Design review of a minibinder against the putative HNH nuclease YajD

The starting design is a 94-residue minibinder that sets a helix and a β-sheet edge against the putative HNH nuclease YajD from Bacillaceae, possibly one domain of that protein. All structures and binding effects described here are computed, and experiments would be needed to confirm them.

Target sequence: MAILKRDEYQCRECRRYGKATQADMVHHVYPMETHPKLAFNNDNLISLCNRCHEKMHNRFDRGFTDKGKEWMDRLADKLIPPT

Starting design: MSEEKLDKMIDFAIEMKRENPDFEVYAEEVGNEGVVTFGIYSSGRIAAYITVSLSNKGKVKVKVKGSKKEKEVYEEAKEKAEYFKERLEEKLRQ

Here is the predicted structure of the unmutated complex.
């Protein structure tokens, strides 16, 4: 639960909009399945409430929503080194 | 922790997510340990957590957090935790 403590149990997406919402889970911004090298990189983790977590990807087609892609873009320079 | 152990934890987490598609899963590094946490839903919220940790020395530990008042979810979490421990231990022996 270290990431929840890092984020003060606050949803980081809601906080971007000035809203204090309790986080219930931690989300991999870059998925474990496609970016296994980032799985244990704590900078790839954000705490989210259940509602914001649902907005990060579509369950049925496993695609990413605009919200999920915004987080990926925001973290890309830090997490995805140039080759 | 060794890259080999972390890779095996990643494979373990992916395999268990495939077996339990309704669980949420994330991985984190806490000190020198790799930790994978699964979340089990009840009534649209996560009601139980299974934490599987792996030490540098290869010791696997499991913990269950949840309300015993949610008997079905808590018992499911306990059974899955023991299974997850065995599966990770088996993977480490490969």
């Amino acid at each position: 639960m270290a990431i929840l403590k890092r984020d003060e149990y606050q949803c980081r997406e809601c906080r971007r909009y000035g809203k204090a919402t309790q986080a219930d889970m931690v989300h991999h911004v870059y998925p474990m399945e496609t970016h296994p090298k980032l799985a244990f990189n704590n900078d790839n983790l954000i705490s989210l409430c259940n509602r914001c977590h649902e907005k990060m990807h579509n369950r049925f087609d496993r695609g990413f929503t605009d919200k999920g892609k915004e987080w990926m873009d925001r973290l890309a320079d830090k997490l995805i080194p140039p080759t | 922790m060794s890259e080999e152990k972390l890779d095996k934890m990643i494979d373990f987490a992916i395999e268990m997510k495939r077996e339990n598609p309704d669980f949420e899963v994330y991985a984190e590094e806490v000190g020198n340990e790799g930790v994978v946490t699964f979340g089990i839903y009840s009534s649209g919220r996560i009601a139980a957590y299974i934490t599987v940790s792996l030490s540098n020395k290869g010791k696997v530990k499991v913990k269950v957090k949840g309300s015993k008042k949610e008997k079905e979810v808590y018992e499911e979490a306990k059974e899955k935790a023991e299974y997850f421990k065995e599966r990770l231990e088996e993977k480490l022996r490969q």

The binder's first helix covers target Met32, Glu33, Pro36, Ala39 and Phe40. Its first strand makes backbone hydrogen bonds from Ala27 to target His28 and from Glu29 to target Asn42, while Glu28 bonds to the backbone of target Met1, Ala2 and Ile3. Binder Tyr26 and Tyr49 lie against the strand and N-terminus of the target. Each round is compared with the template, the best design up to that point.

Round 1 tries I10A/E24L/Y26E, which ranks worse. Ala10 only grazes the target's Pro36, Ala39 and Phe40, where isoleucine was well seated, and no longer reaches its Met32. Leu24 loses target His53, and Glu26 loses target Met25 while gaining a hydrogen bond to the backbone of target Val26. Reduced packing is a plausible cause, though no single replacement can be blamed.

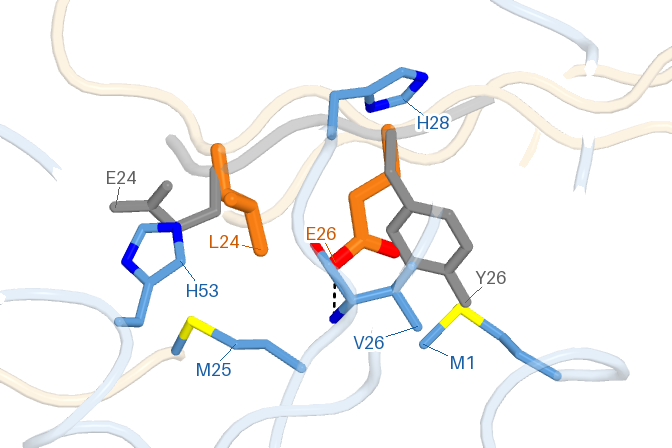
Y26E and E24L near target Met25, Val26 and His53, with old side chains in gray, new ones in orange and target residues in blue. Only one of the repeated predictions is pictured each time, with dashes for its possible hydrogen bonds; some don't hold up in repeat predictions, and the text doesn't count them.

In round 2, L6H comes out ahead in the prediction and becomes the template. Both leucine and histidine rest against target Phe40. A flat imidazole ring may suit that aromatic neighbor, but the contacts themselves do not explain the gain.

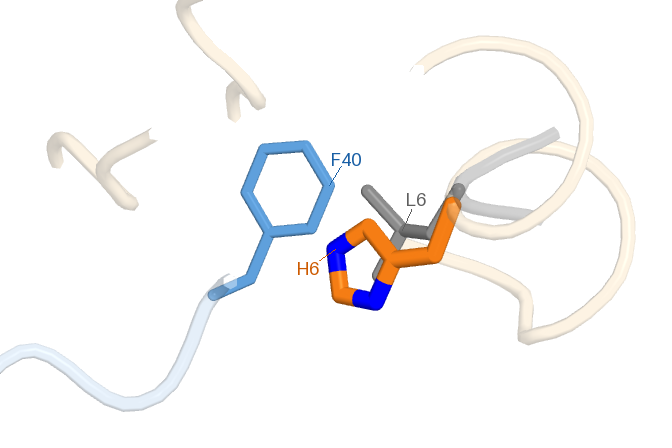
L6H beside target Phe40.

Round 3 makes Y41R, which ranks better and is carried forward. On the binder's second strand, tyrosine merely brushed target Met25 and Asn50. Arginine forms a salt bridge with target Asp24 and lies against Asn50, while binder Ile46 shifts from target Met25 to Asp24, adding a backbone hydrogen bond. A long, positive side chain that reaches the carboxylate probably accounts for the improvement.

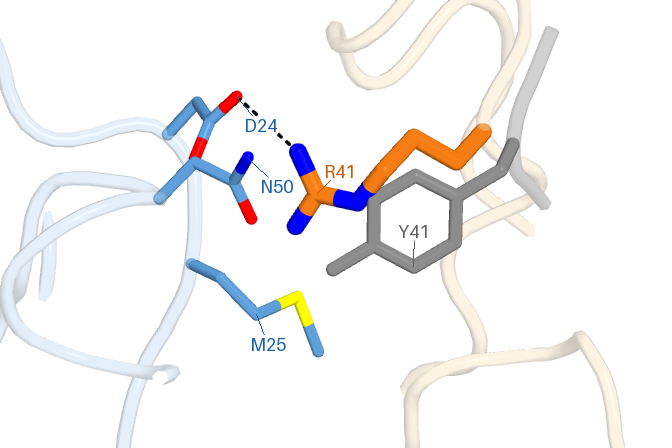
Y41R with target Asp24, Met25 and Asn50.

E29D/I46S/Y49T, in round 4, falls far behind in the prediction. Asp29 keeps the backbone bond to target Asn42, but the small Ser46 and Thr49 make no lasting contact where their predecessors held target Asp24 and Met1. The bond from binder Ala27 to target His28 also disappears, suggesting that together these replacements loosen the whole sheet edge.

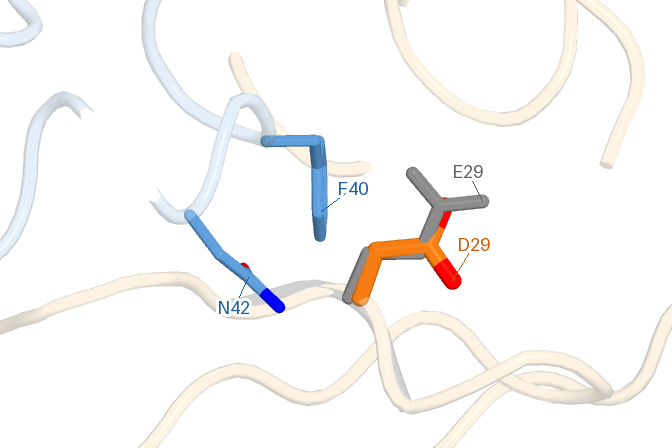
E29D beside target Phe40 and Asn42.

Round 5 tests Y49R alone, and it ranks worse. On the third strand, arginine preserves tyrosine's hydrogen bond to the backbone of target Asp24 but gives up the packing on target Met1. Binder Arg41 also loses its salt bridge. The ring seems to supply a nonpolar surface that arginine does not, and another positive charge may disturb the pairing at Asp24.

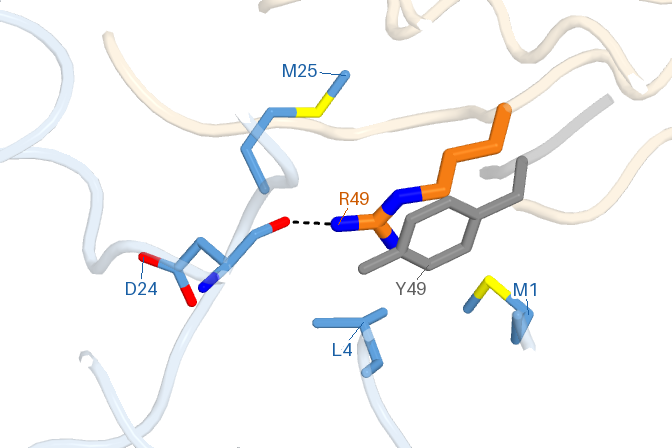
Y49R with target Met1, Leu4, Asp24 and Met25.

With Y26W/E29R/G34L, round 6 ranks better, and all three replacements enter the template. Trp26 covers target Met25 and Val26 as tyrosine did, with a larger ring. Arg29 keeps the backbone bond to target Asn42. Leu34 presses against target Phe40, which glycine hardly reached, and binder Val36 joins it there. Binder Lys17 also pairs with target Glu33. More complete nonpolar coverage could explain the gain, but the credit belongs to the set.

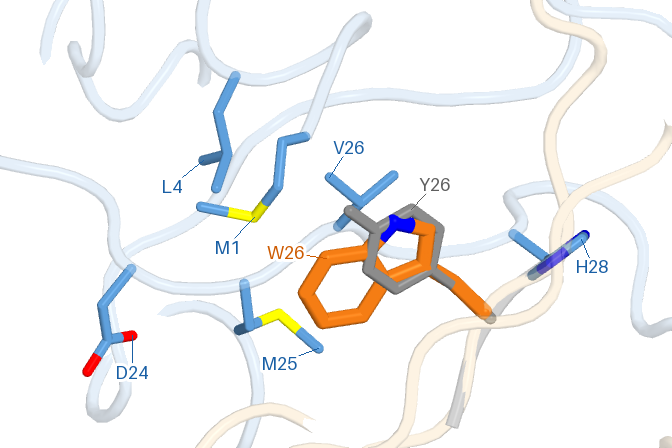
Y26W among target Met1, Met25, Val26 and His28.

Round 7 applies Y49R to this template, where it again comes out behind in the prediction. The bond to the backbone of target Asp24 survives, the Met1 packing goes, and binder Arg41 lets go of target Asp24 and its packing on Asn50. The recurrence supports the idea that Tyr49 helps its neighbor stay in place.

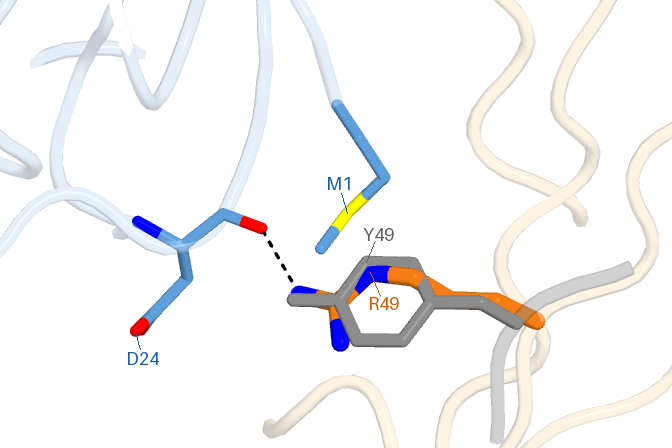
Y49R beside target Met1 and Asp24.

Round 8 combines W26F/E28V/Y49R and ranks far worse. Phe26 touches target Met1 and Val26 but leaves Met25. Val28 packs against target Ile3 and Leu45, yet has no carboxylate to bond with the N-terminal backbone. Arg49 scarcely meets target Asp24, and the salt bridge from binder Arg41 is gone. Since Y49R is already unfavorable alone, the cost of the other replacements is uncertain.

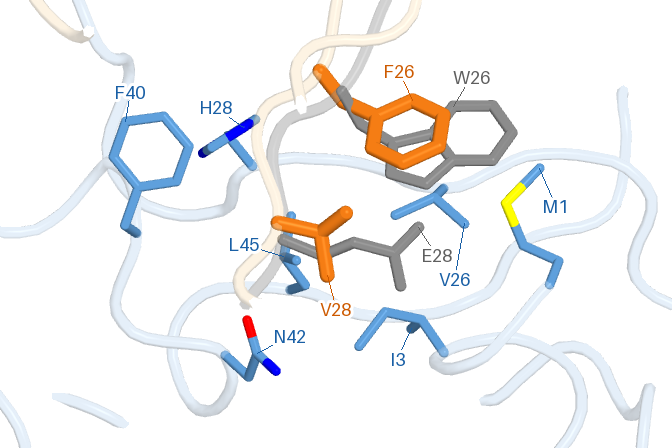
E28V and W26F near target Met1, Ile3, Val26 and Leu45.

The H6K/E28I/V30W design of round 9 lands far behind in the prediction. Lys6 stays on target Phe40, and Trp30 gains packing on target Ala2, which valine only skimmed. Ile28 trades the hydrogen bonds to target Met1, Ala2 and Ile3 for a contact with Leu45. As in round 8, added nonpolar contact does not appear to repay the loss of Glu28, although neither round isolates it.

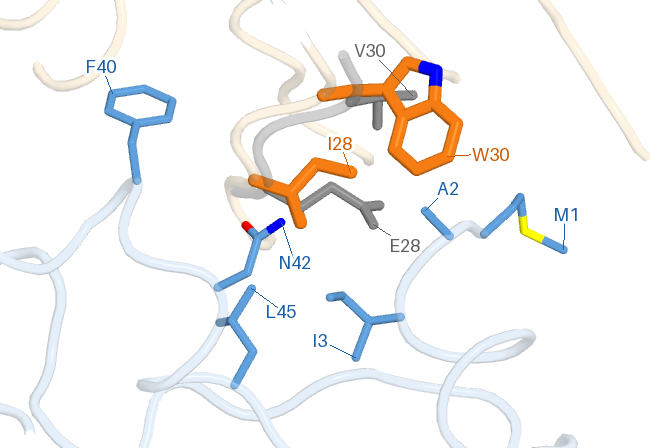
E28I and V30W near target Met1, Ala2, Ile3 and Leu45.

In round 10, W26E on its own ranks far worse. Glutamate still touches target Val26 but abandons Met25. Binder Glu24 loses target Met25 too, and binder Arg41 loses its salt bridge. A smaller, charged side chain is probably a poor cover for this nonpolar patch, which also fits round 1.

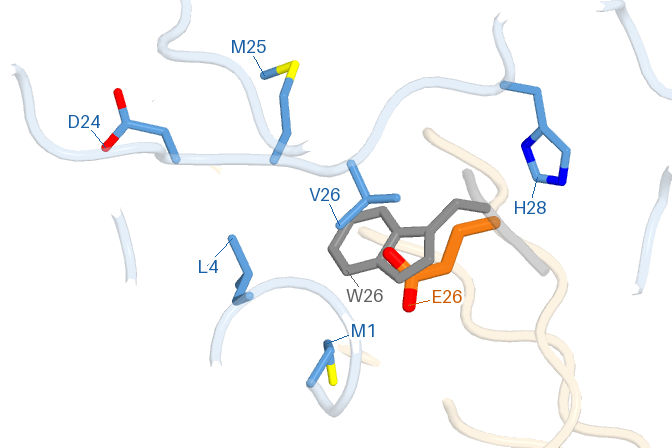
W26E among target Asp24, Met25, Val26 and His28.

Round 11 makes V35S, which ranks about level with the template and is not kept. Valine and serine both lie at the fringe of target Phe40, so this second-strand position seems to contribute little.

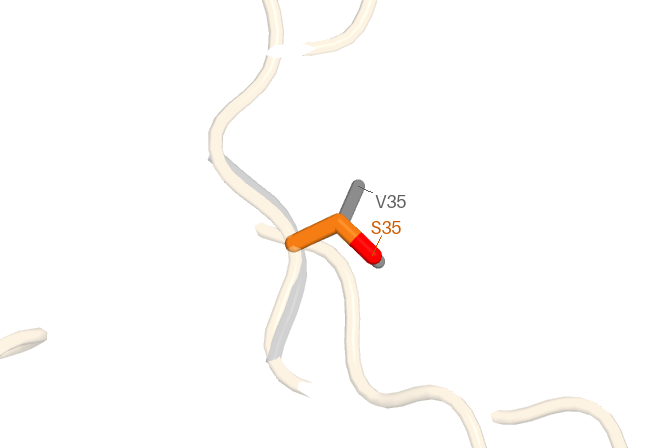
V35S, with no target residue near enough to be drawn.

For round 12, K17E/W26Y/R41Y comes out behind in the prediction. Glu17 touches target Met32 but cannot pair with the like-charged Glu33, which binder Arg18 takes up instead. Tyr26 holds target Val26 without Met25, and Tyr41 gives up target Asp24 and Asn50. Undoing the gain of round 3 likely contributes, though the effects cannot be separated.

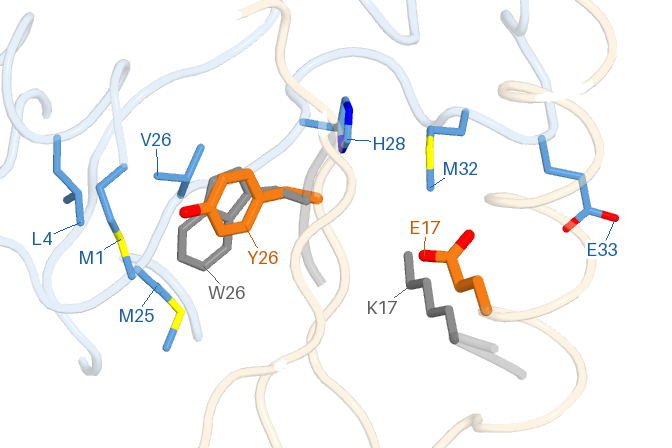
W26Y and K17E near target Met25, Val26, Met32 and Glu33.

M9W ranks worse in round 13. Tryptophan sits against target Phe40 just as methionine did, and only minor contacts shift elsewhere. The rigid ring may fit less comfortably than a flexible chain, but the contacts give no clear reason.

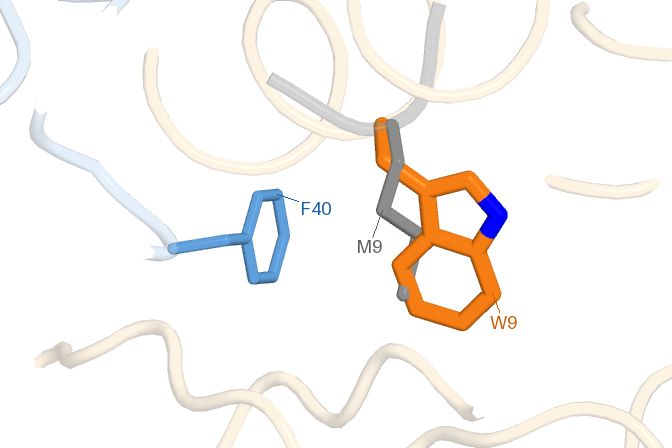
M9W beside target Phe40.

Round 14 brings I14P/A27L/R41N, and the design ranks worse. Leu27 keeps the backbone bond to target His28 and spreads onto Met32 and Ala39 as well as Phe40. However, Pro14 retains almost none of isoleucine's contact with target Met32 and Glu33, and its helix neighbors Ile10 and Ala13 lose packing, as might follow from proline distorting a helix. Asn41, short and neutral, has no stable partner. Any benefit from Leu27 is hidden by the combination.

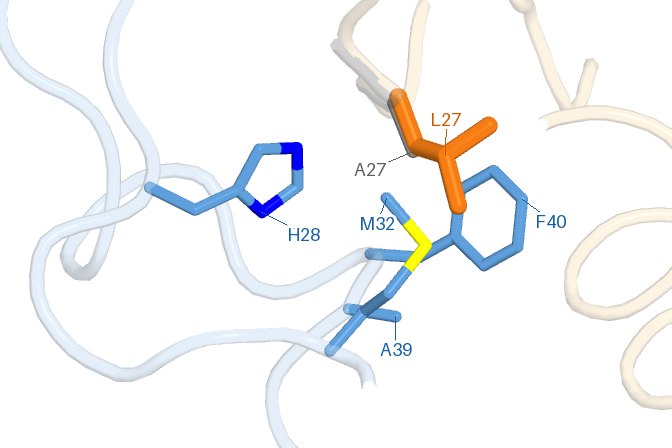
A27L among target His28, Met32, Ala39 and Phe40.

In round 15, L34V leaves the ranking essentially unchanged, and the template keeps leucine. Valine still packs against target Phe40. Binder Val36 slips off that ring at no apparent cost, so a smaller aliphatic residue seems sufficient at position 34.

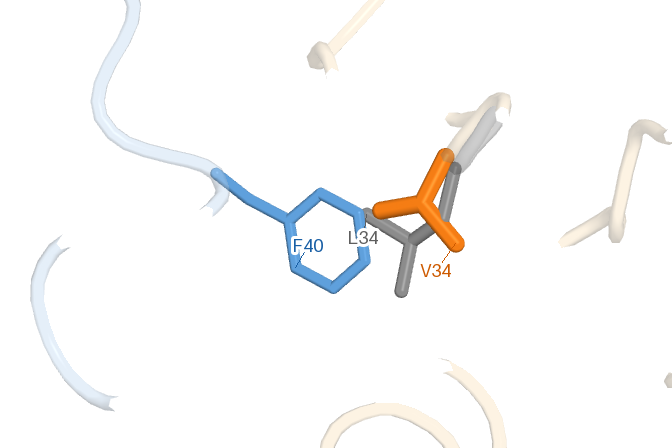
L34V beside target Phe40.

Round 16 tries I14Q, which roughly ties with the template and is not adopted. Glutamine makes only glancing contact with target Met32 and Glu33, while binder Ile10 picks up Met32. The salt bridge from binder Lys17 to target Glu33 vanishes too, suggesting that it is dispensable.

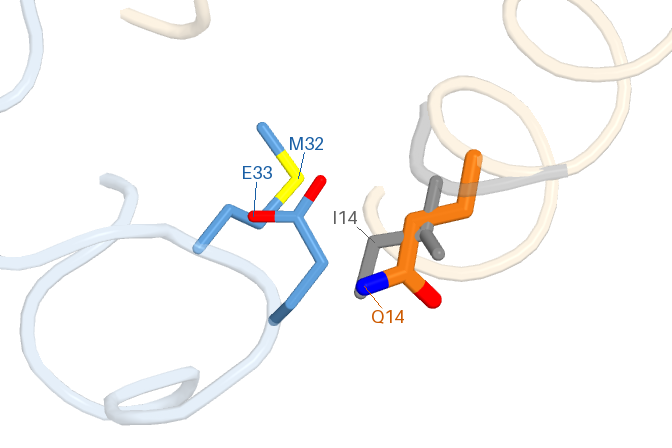
I14Q beside target Met32 and Glu33.

The best design overall is the template from round 6, carrying L6H/Y26W/E29R/G34L/Y41R. It ranks far better than the start, and its interface is predicted with confidence.

Final design: MSEEKHDKMIDFAIEMKRENPDFEVWAERVGNELVVTFGIRSSGRIAAYITVSLSNKGKVKVKVKGSKKEKEVYEEAKEKAEYFKERLEEKLRQ

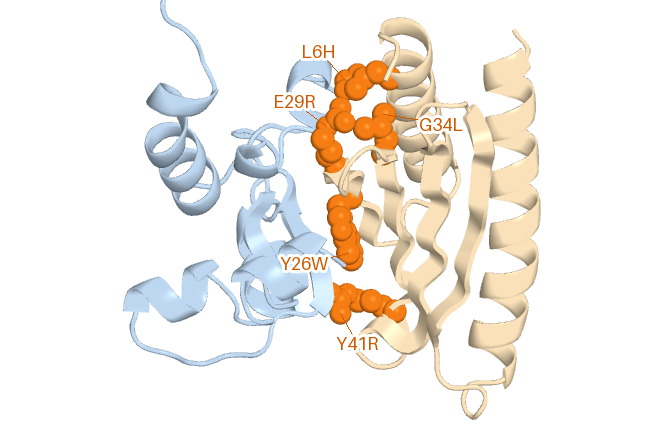
The final complex, with the target in pale blue, the binder in pale orange and side chains that differ from the start as orange spheres.

For this target, the predictions favor a sheet edge held by backbone bonds from binder positions 27 and 29 to target His28 and Asn42. Beside it they favor a large aromatic residue at 26, with tryptophan covering target Met25 and Val26, arginine at 41 reaching target Asp24 and Asn50, and tyrosine at 49 against target Met1. Glutamate at 28 looks worth preserving for its bonds to the target's N-terminal backbone, though it is only ever replaced in combination. Around target Phe40, the preferred binder residues are histidine at 6, methionine at 9, isoleucine at 10 and leucine or valine at 34. Binder position 14 tolerates glutamine, and 35 tolerates serine. The clearest things to avoid are glutamate at 26, arginine at 49 and tryptophan at 9. With less certainty, the predictions also disfavor aliphatic residues at 28, small polar ones at 46 and 49, and proline in the contacting helix.